# Nanobody substitutions against a PLAT domain-containing protein

The target is a PLAT domain-containing protein from Orbiliaceae, possibly just one domain of it.

Target sequence: MASAFSITITIKNDADFPLTFTGYGGQAGSDFETYPPQVISEHSSETFKETLEEIKNSTEGNASWNMLDQENFDFVDLKLVWLSGEQPLFKAEITGDENGKYELTSTVDGSTKVNVTVTLSKK

Starting nanobody: QVQLQESGGGLVQPGGSLRLSCAASGSISSINVMGWYRQDPGKGRELVALIYRNDYLFYAGSVKGRFTISRDNAKNTVYLEMSSLKPEDTAVYYCNAQLSRGGKKGELFWGQGTQVTVSS

Predicted structure:
Amino acid sequence: MASAFSITITIKNDADFPLTFTGYGGQAGSDFETYPPQVISEHSSETFKETLEEIKNSTEGNASWNMLDQENFDFVDLKLVWLSGEQPLFKAEITGDENGKYELTSTVDGSTKVNVTVTLSKK
Amino acid sequence: QVQLQESGGGLVQPGGSLRLSCAASGSISSINVMGWYRQDPGKGRELVALIYRNDYLFYAGSVKGRFTISRDNAKNTVYLEMSSLKPEDTAVYYCNAQLSRGGKKGELFWGQGTQVTVSS
Repeated sequence: MASAFSITITIKNDADFPLTFTGYGGQAGSDFETYPPQVISEHSSETFKETLEEIKNSTEGNASWNMLDQENFDFVDLKLVWLSGEQPLFKAEITGDENGKYELTSTVDGSTKVNVTVTLSKK
Repeated sequence: QVQLQESGGGLVQPGGSLRLSCAASGSISSINVMGWYRQDPGKGRELVALIYRNDYLFYAGSVKGRFTISRDNAKNTVYLEMSSLKPEDTAVYYCNAQLSRGGKKGELFWGQGTQVTVSS
């Protein structure tokens, strides 16, 4: 078995404009099995996955996207931060939604094989 | 500062075609999105098409399949190829550039507009 831990993240973009990738980060010693998507089209979903080789280790990962709201010209940033390993954690937030038009929700399931769904929607 | 110069507008019959151009100059390295809006007199500007820095394309539903946006990075120019034109496409077409600034609301730049008239 090559990996003891994984986190699979699905981003559902239920908004009217695309999310475009702005970057990722993380600790050396973990790998994306599937890289963060460059674009998450409007009204679409994309999935990516990170794995860890050591069963007792944890690592921090992060990824971010921007949505240019063409109705209000807000630059809305979606940021994800997670810890993989024995005690996984996940956080998602948006910033730049100056007009309060968006809602962000997430679900997290599993322990060693974590599944996350993050949904960005228009209020 | 970013300057946008449109060209290519004109009078055309229904079913005809036009190509609009928008040349960008000035401080263009931070442009995230360029594209086209259009406006009838007395109305707000309507989004037509966008091209993102990563080449993602976005079209308004009313123009999908008829209009094509593209970019020539060597010339810093964005094109709107319009085909199967209808009288409803009659408007002033404006080029737009959208720049992000870290920690601040993005900046918008507009061209002067170019008239497209579709009339039999």

The site comprises target strand residues T20, F21, T22, N66, L68, F73, D74 and F75, and loop residues D16, F17, P18, Q38, V39, S41, E42 and Q70. Numbering runs sequentially along each chain and follows no antibody scheme. All structures and binding effects described here are predicted by computation, and none is measured.

Initially, the binder's CDR2 aromatics Y52, Y56 and F58 cover the region around target P18, CDR3 lies along target F73, D74 and F75, and binder Y37 and Q98 hydrogen-bond to target Q70. Each round modifies the parent sequence, meaning the best design so far.

## Round 1: F58→L and L108→V

With F58→L and L108→V, predicted binding is essentially unchanged. In CDR2, F58 rests against target F17 and E42, whereas leucine only grazes them. In CDR3, valine keeps leucine's contact with target F73, while framework L47 loses target Q70. These small losses appear tolerable, but the parent sequence stays.

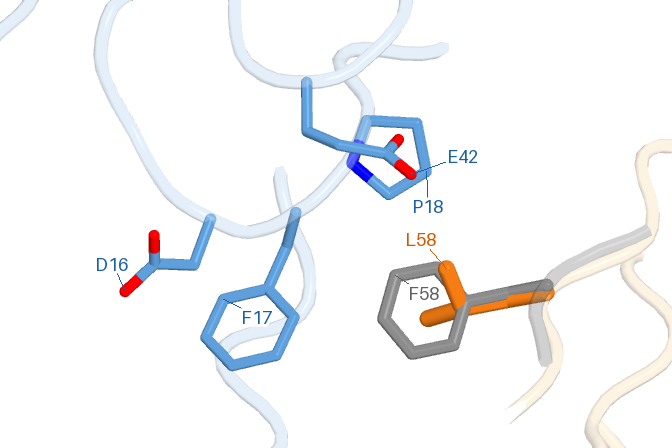
F58→L beside target D16, F17, P18 and E42, with the old side chain gray, the new one orange and target residues blue. Each close-up shows one of several predicted models, with close polar atoms joined by dashes; some don't hold up in repeat predictions, and the text doesn't count them.

## Round 2: Y56→V and S100→F

Y56→V with S100→F is predicted to weaken binding. The variant has no reliable placement on the target. Parent Y56 covers target P18, V39 and S41 and hydrogen-bonds to S41 and E42, which valine's short, nonpolar side chain could hardly reproduce. Phenylalanine might also crowd target F75, where S100 sits. Neither substitution is kept.

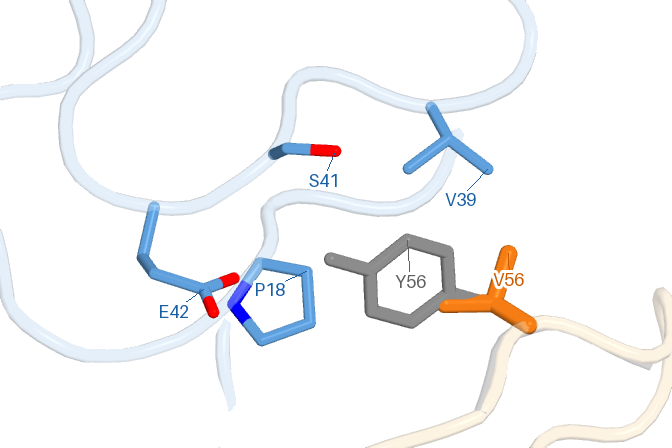
Y56→V with target P18, V39, S41 and E42.

## Round 3: N54→F and G106→Y

The pair N54→F and G106→Y is predicted to stabilize the complex greatly. In CDR2, N54 only brushes the target, while phenylalanine settles against T20, F21, Q38 and V39. In CDR3, glycine's faint contact with target F75 gives way to a tyrosine lying against L68, F73 and D74.

Elsewhere, binder Y52 gains a hydrogen bond to target Q70, R53 gains one to the target F21 backbone, and N32 reaches target L68, although Q98 loses target F73. Both rings plausibly bury surface that the small residues left open, but their contributions cannot be separated. This becomes the parent sequence.

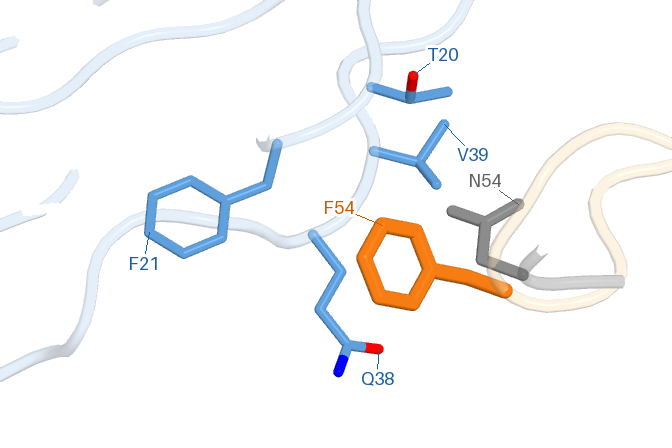
N54→F with target T20, F21, Q38 and V39.

## Round 4: L50→Y and L108→F

Predicted binding is much weaker after L50→Y and L108→F. The nanobody docks differently: position 50 leaves target Q70 to hydrogen-bond with N66 and touch F75, and position 108 moves from target F73 to Q38 and V39. One or both rings may be too bulky for the original arrangement. Both are discarded.

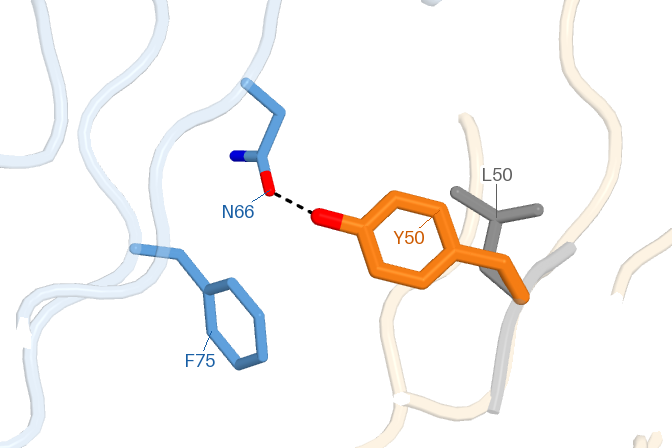
L50→Y with target N66 and F75, the old binder superimposed on the new pose.

## Round 5: F54→Y and L108→F

The variant carrying F54→Y and L108→F scores below the parent sequence. The binding mode changes, and Y54 holds no lasting contact where phenylalanine met target T20, F21, Q38 and V39. F108 again trades target F73 for Q38 and V39. That recurrence suggests F108 encourages the shift, though the added hydroxyl at 54 may contribute. The parent sequence stands.

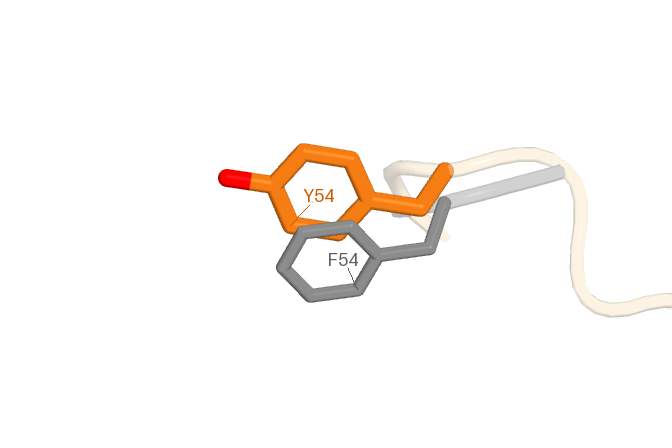
F54→Y, with the old binder superimposed on the new pose and no target residue near enough to draw.

## Round 6: L99→Q and L108→P

Together, L99→Q and L108→P are predicted to impair binding severely. No dependable complex emerges. L99 has no persistent target contact in the parent, so any effect there may be indirect. Proline at 108 replaces a side chain touching target F73 and restricts the backbone, possibly distorting CDR3. The pair is dropped.

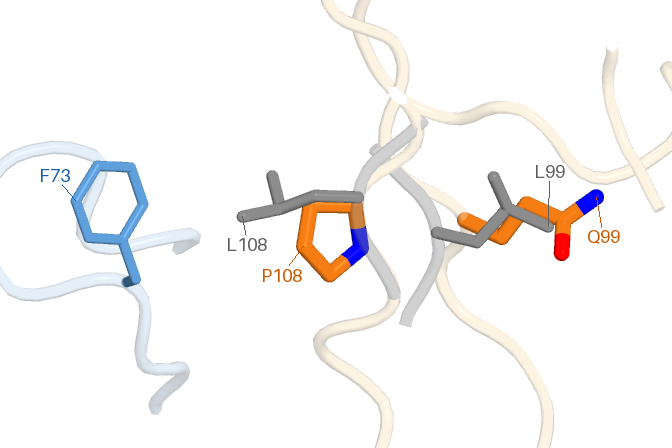
L108→P and L99→Q with target F73.

## Round 7: G102→P and L108→V

Combining G102→P with L108→V is predicted to strengthen binding. Neither glycine nor proline at 102 steadily touches the target. V108 preserves the contact with target F73, and framework W110 now joins it.

Proline may stiffen CDR3 in a useful shape, and the smaller valine may make room for W110. Valine also appeared in the neutral round 1, but with another partner, so neither substitution can take sole credit. Both enter the parent sequence.

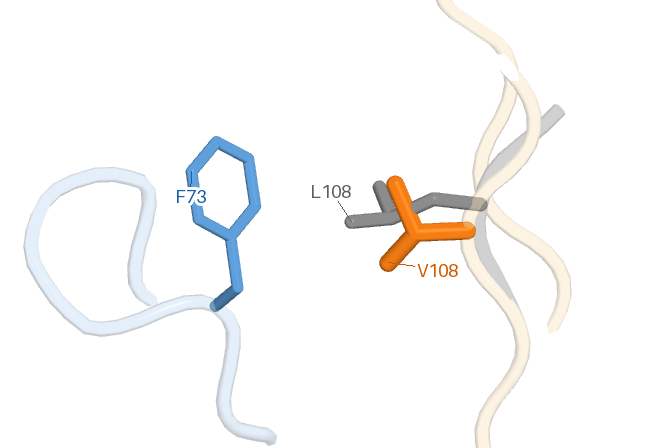
L108→V with target F73.

## Round 8: N32→G and Q98→W

N32→G plus Q98→W is predicted to destabilize the complex substantially. In CDR1, position 32 touches the target only lightly before and after. W98 retains glutamine's contacts with target L68 and F73 and its hydrogen bond to Q70, and also reaches D74. However, binder Y52 loses its bond to target Q70, and F58 loses target P18. The bulky indole may displace CDR2, or glycine may loosen CDR1. Neither is retained.

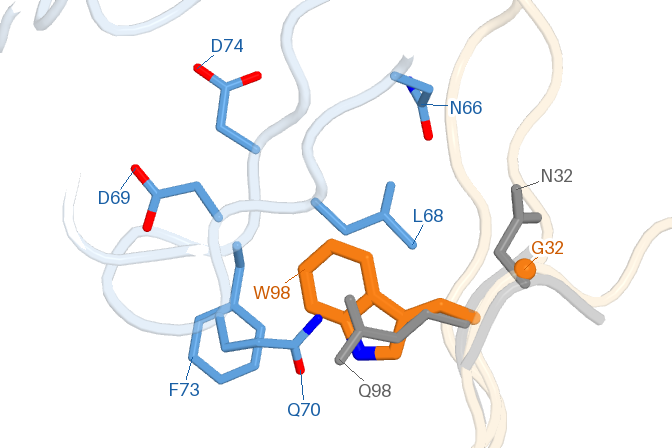
Q98→W and N32→G with target N66, L68, D69, Q70, F73 and D74.

## Round 9: Y56→Q and F58→Y

With Y56→Q and F58→Y, the design scores far below the parent sequence. Its position on the target is uncertain. Glutamine can form hydrogen bonds but lacks the flat ring that Y56 lays over target P18 and V39. Position 58 meanwhile adds a hydroxyl near target F17, P18 and E42. As in round 2, losing Y56 is a plausible cause. The parent sequence is kept.

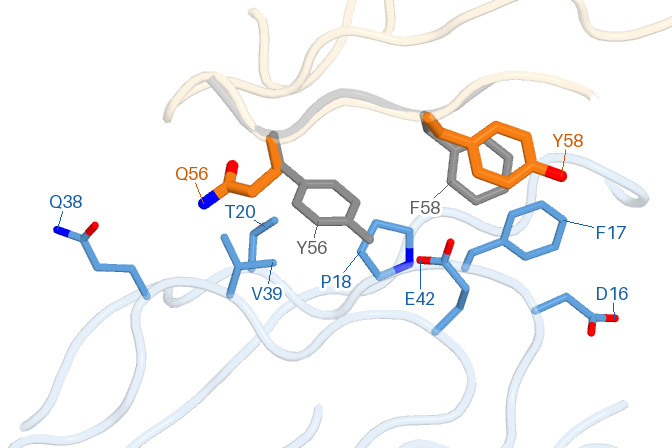
Y56→Q and F58→Y, overlaid on the earlier design's pose, with target D16, F17, P18, T20, Q38, V39 and E42.

## Round 10: L50→Q and Y52→Q

Introducing L50→Q and Y52→Q makes predicted binding far weaker. The model finds no convincing docking. In the parent, L50 leans on target Q70, while Y52 covers P18 and T20 and hydrogen-bonds to Q70. Flexible, polar glutamines probably replace this nonpolar surface poorly, and they are not carried forward.

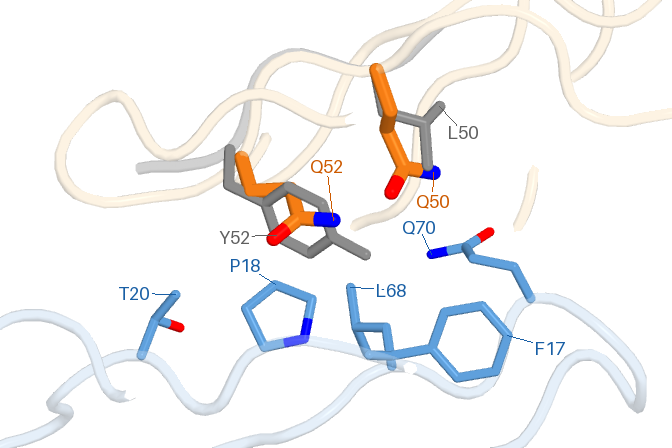
Y52→Q and L50→Q, overlaid on the earlier design's pose, with target F17, P18, T20, L68 and Q70.

## Round 11: F54→N and Y106→G

F54→N and Y106→G, which restore the starting residues, are predicted to weaken binding sharply. N54 merely skims target T20, Q38 and V39. G106 just grazes target F75, where the parent's tyrosine spans L68, F73, D74 and F75. The Y52 and R53 hydrogen bonds gained in round 3 vanish, and binder S100 meeting target F75 evidently does not compensate. This supports the aromatic pair's value, and both rings stay.

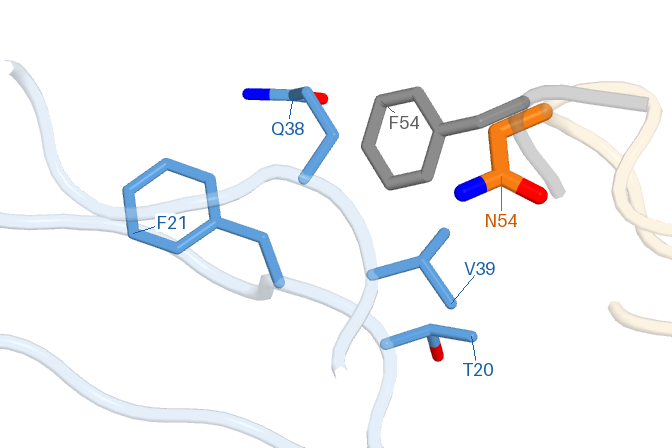
F54→N with target T20, F21, Q38 and V39.

## Round 12: V33→W and F54→S

A large drop in predicted binding follows V33→W and F54→S. No trustworthy pose is found. Tryptophan may overfill the space where CDR1's V33 meets target L68, while serine is probably too small to cover F54's patch around target F21 and V39. The parent sequence is unchanged.

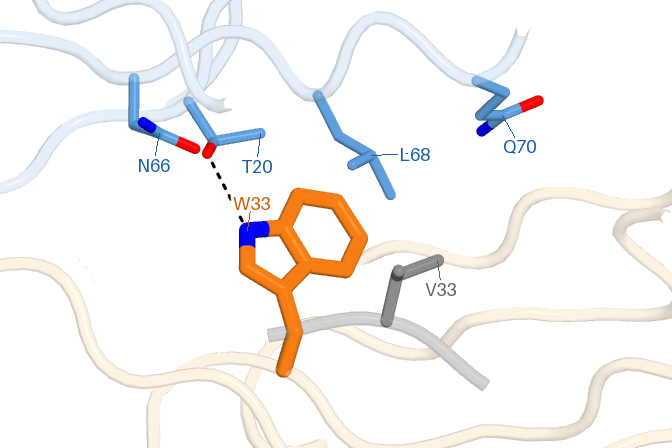
V33→W with target T20, N66, L68 and Q70.

## Round 13: D55→G and F58→Y

D55→G alongside F58→Y is predicted to impair binding heavily. Position 55 has no stable target contact in either form. Y58 keeps target F17 and E42 but loses P18. Binder S100 gains target F75, yet F54 loses target T20, and the Y52 and R53 hydrogen bonds disappear. These scattered losses suggest a shifted CDR2, whether from glycine's flexibility or the new hydroxyl. Both substitutions are set aside.

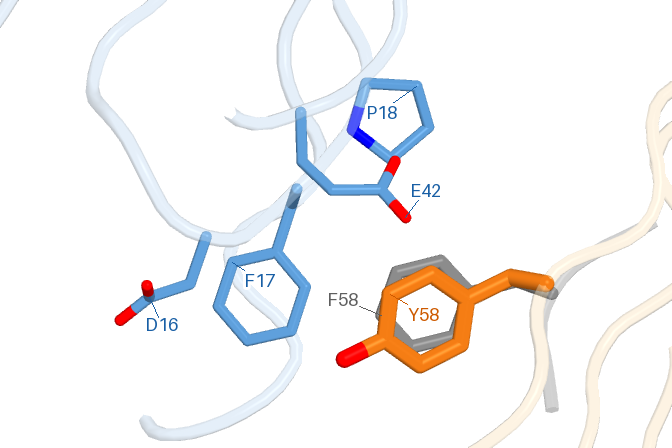
F58→Y with target D16, F17, P18 and E42.

## Round 14: F54→H and Y106→F

The F54→H and Y106→F variant scores well below the parent sequence, by a large margin. Its docking is unresolved. Histidine offers a smaller, more polar ring to target F21 and V39, and phenylalanine removes the hydroxyl from the residue beside target D74. Either could matter, and neither is adopted.

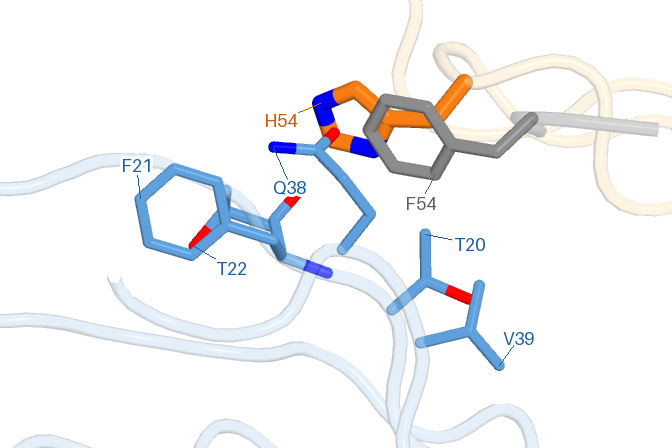
F54→H with target T20, F21, T22, Q38 and V39.

## Round 15: F54→L and Y106→F

For F54→L with Y106→F, predicted binding is much weaker. Again the nanobody cannot be placed reliably. Leucine keeps position 54 hydrophobic but lacks a flat face for the patch around target F21. F106 is shared with round 14, so the missing hydroxyl may matter, although the parent's contacts show no hydrogen bond to explain this. The parent sequence remains.

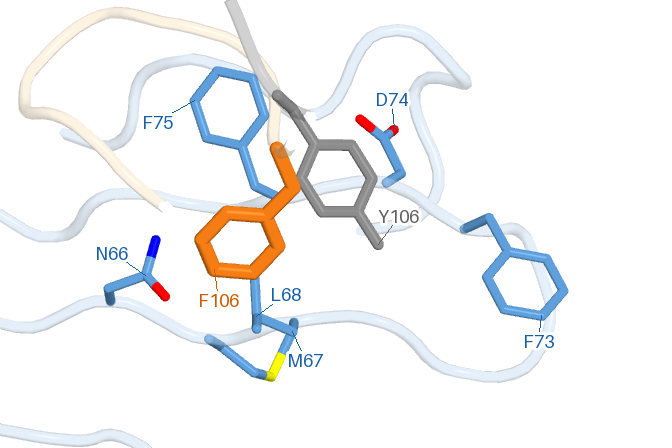
Y106→F, overlaid on the earlier design's pose, with target N66, M67, L68, F73, D74 and F75.

## Round 16: F54→N and F58→L

Pairing F54→N with F58→L is predicted to destabilize the complex markedly. The nanobody reorients. Position 54 leaves its patch and only skims target L68, F73 and F75, while position 58 abandons target F17, P18 and E42 for a faint contact with T22. L58 was tolerated beside N54 in round 1, so losing F54 is the likelier cause, though the background differs. Neither substitution is kept.

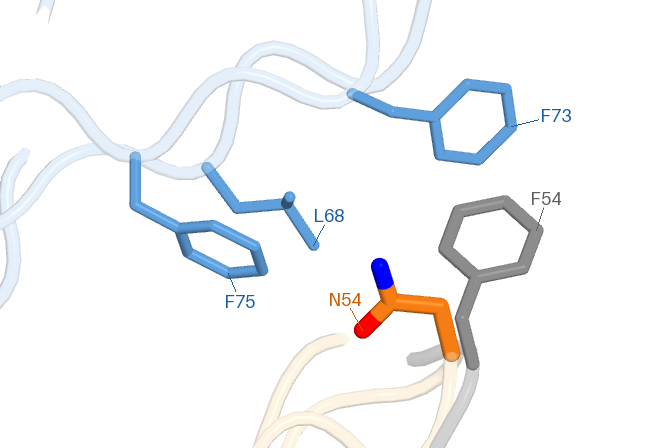
F54→N with target L68, F73 and F75, the old binder superimposed on the new pose.

## The final design and what the target wants

The best design comes from round 7 and carries N54→F, G102→P, G106→Y and L108→V. It scores far above the starting nanobody, with a confidently modelled interface.

Final sequence: QVQLQESGGGLVQPGGSLRLSCAASGSISSINVMGWYRQDPGKGRELVALIYRFDYLFYAGSVKGRFTISRDNAKNTVYLEMSSLKPEDTAVYYCNAQLSRPGKKYEVFWGQGTQVTVSS

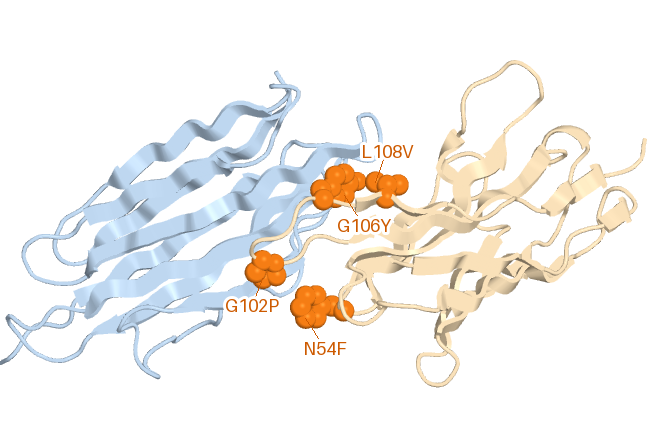
The whole final complex, with the target pale blue, the binder pale orange and side chains that differ from the start as orange spheres.

The predictions favor aromatic coverage of two target patches. On one, binder F54 meets target T20, F21, Q38 and V39, flanked by binder Y52, Y56 and F58 around target P18. On the other, binder Y106 spans target L68, F73, D74 and F75, with compact V108 and framework W110 against F73. The favored CDR3 also has proline at 102, away from the target.

Hydrogen bonds complete the modelled fit: binder Y37, Y52 and Q98 to target Q70, Y56 to target S41 and E42, and R53 to the target F21 backbone.

Because substitutions come in pairs, the cautions are inferences. The predictions argue against replacing F54, Y52, Y56 or Y106, even with similar residues at 54 and 106. They also disfavor large rings at binder positions 33, 50, 98, 100 and 108, tyrosine at 58, proline at 108, and glycine at 32 or 55.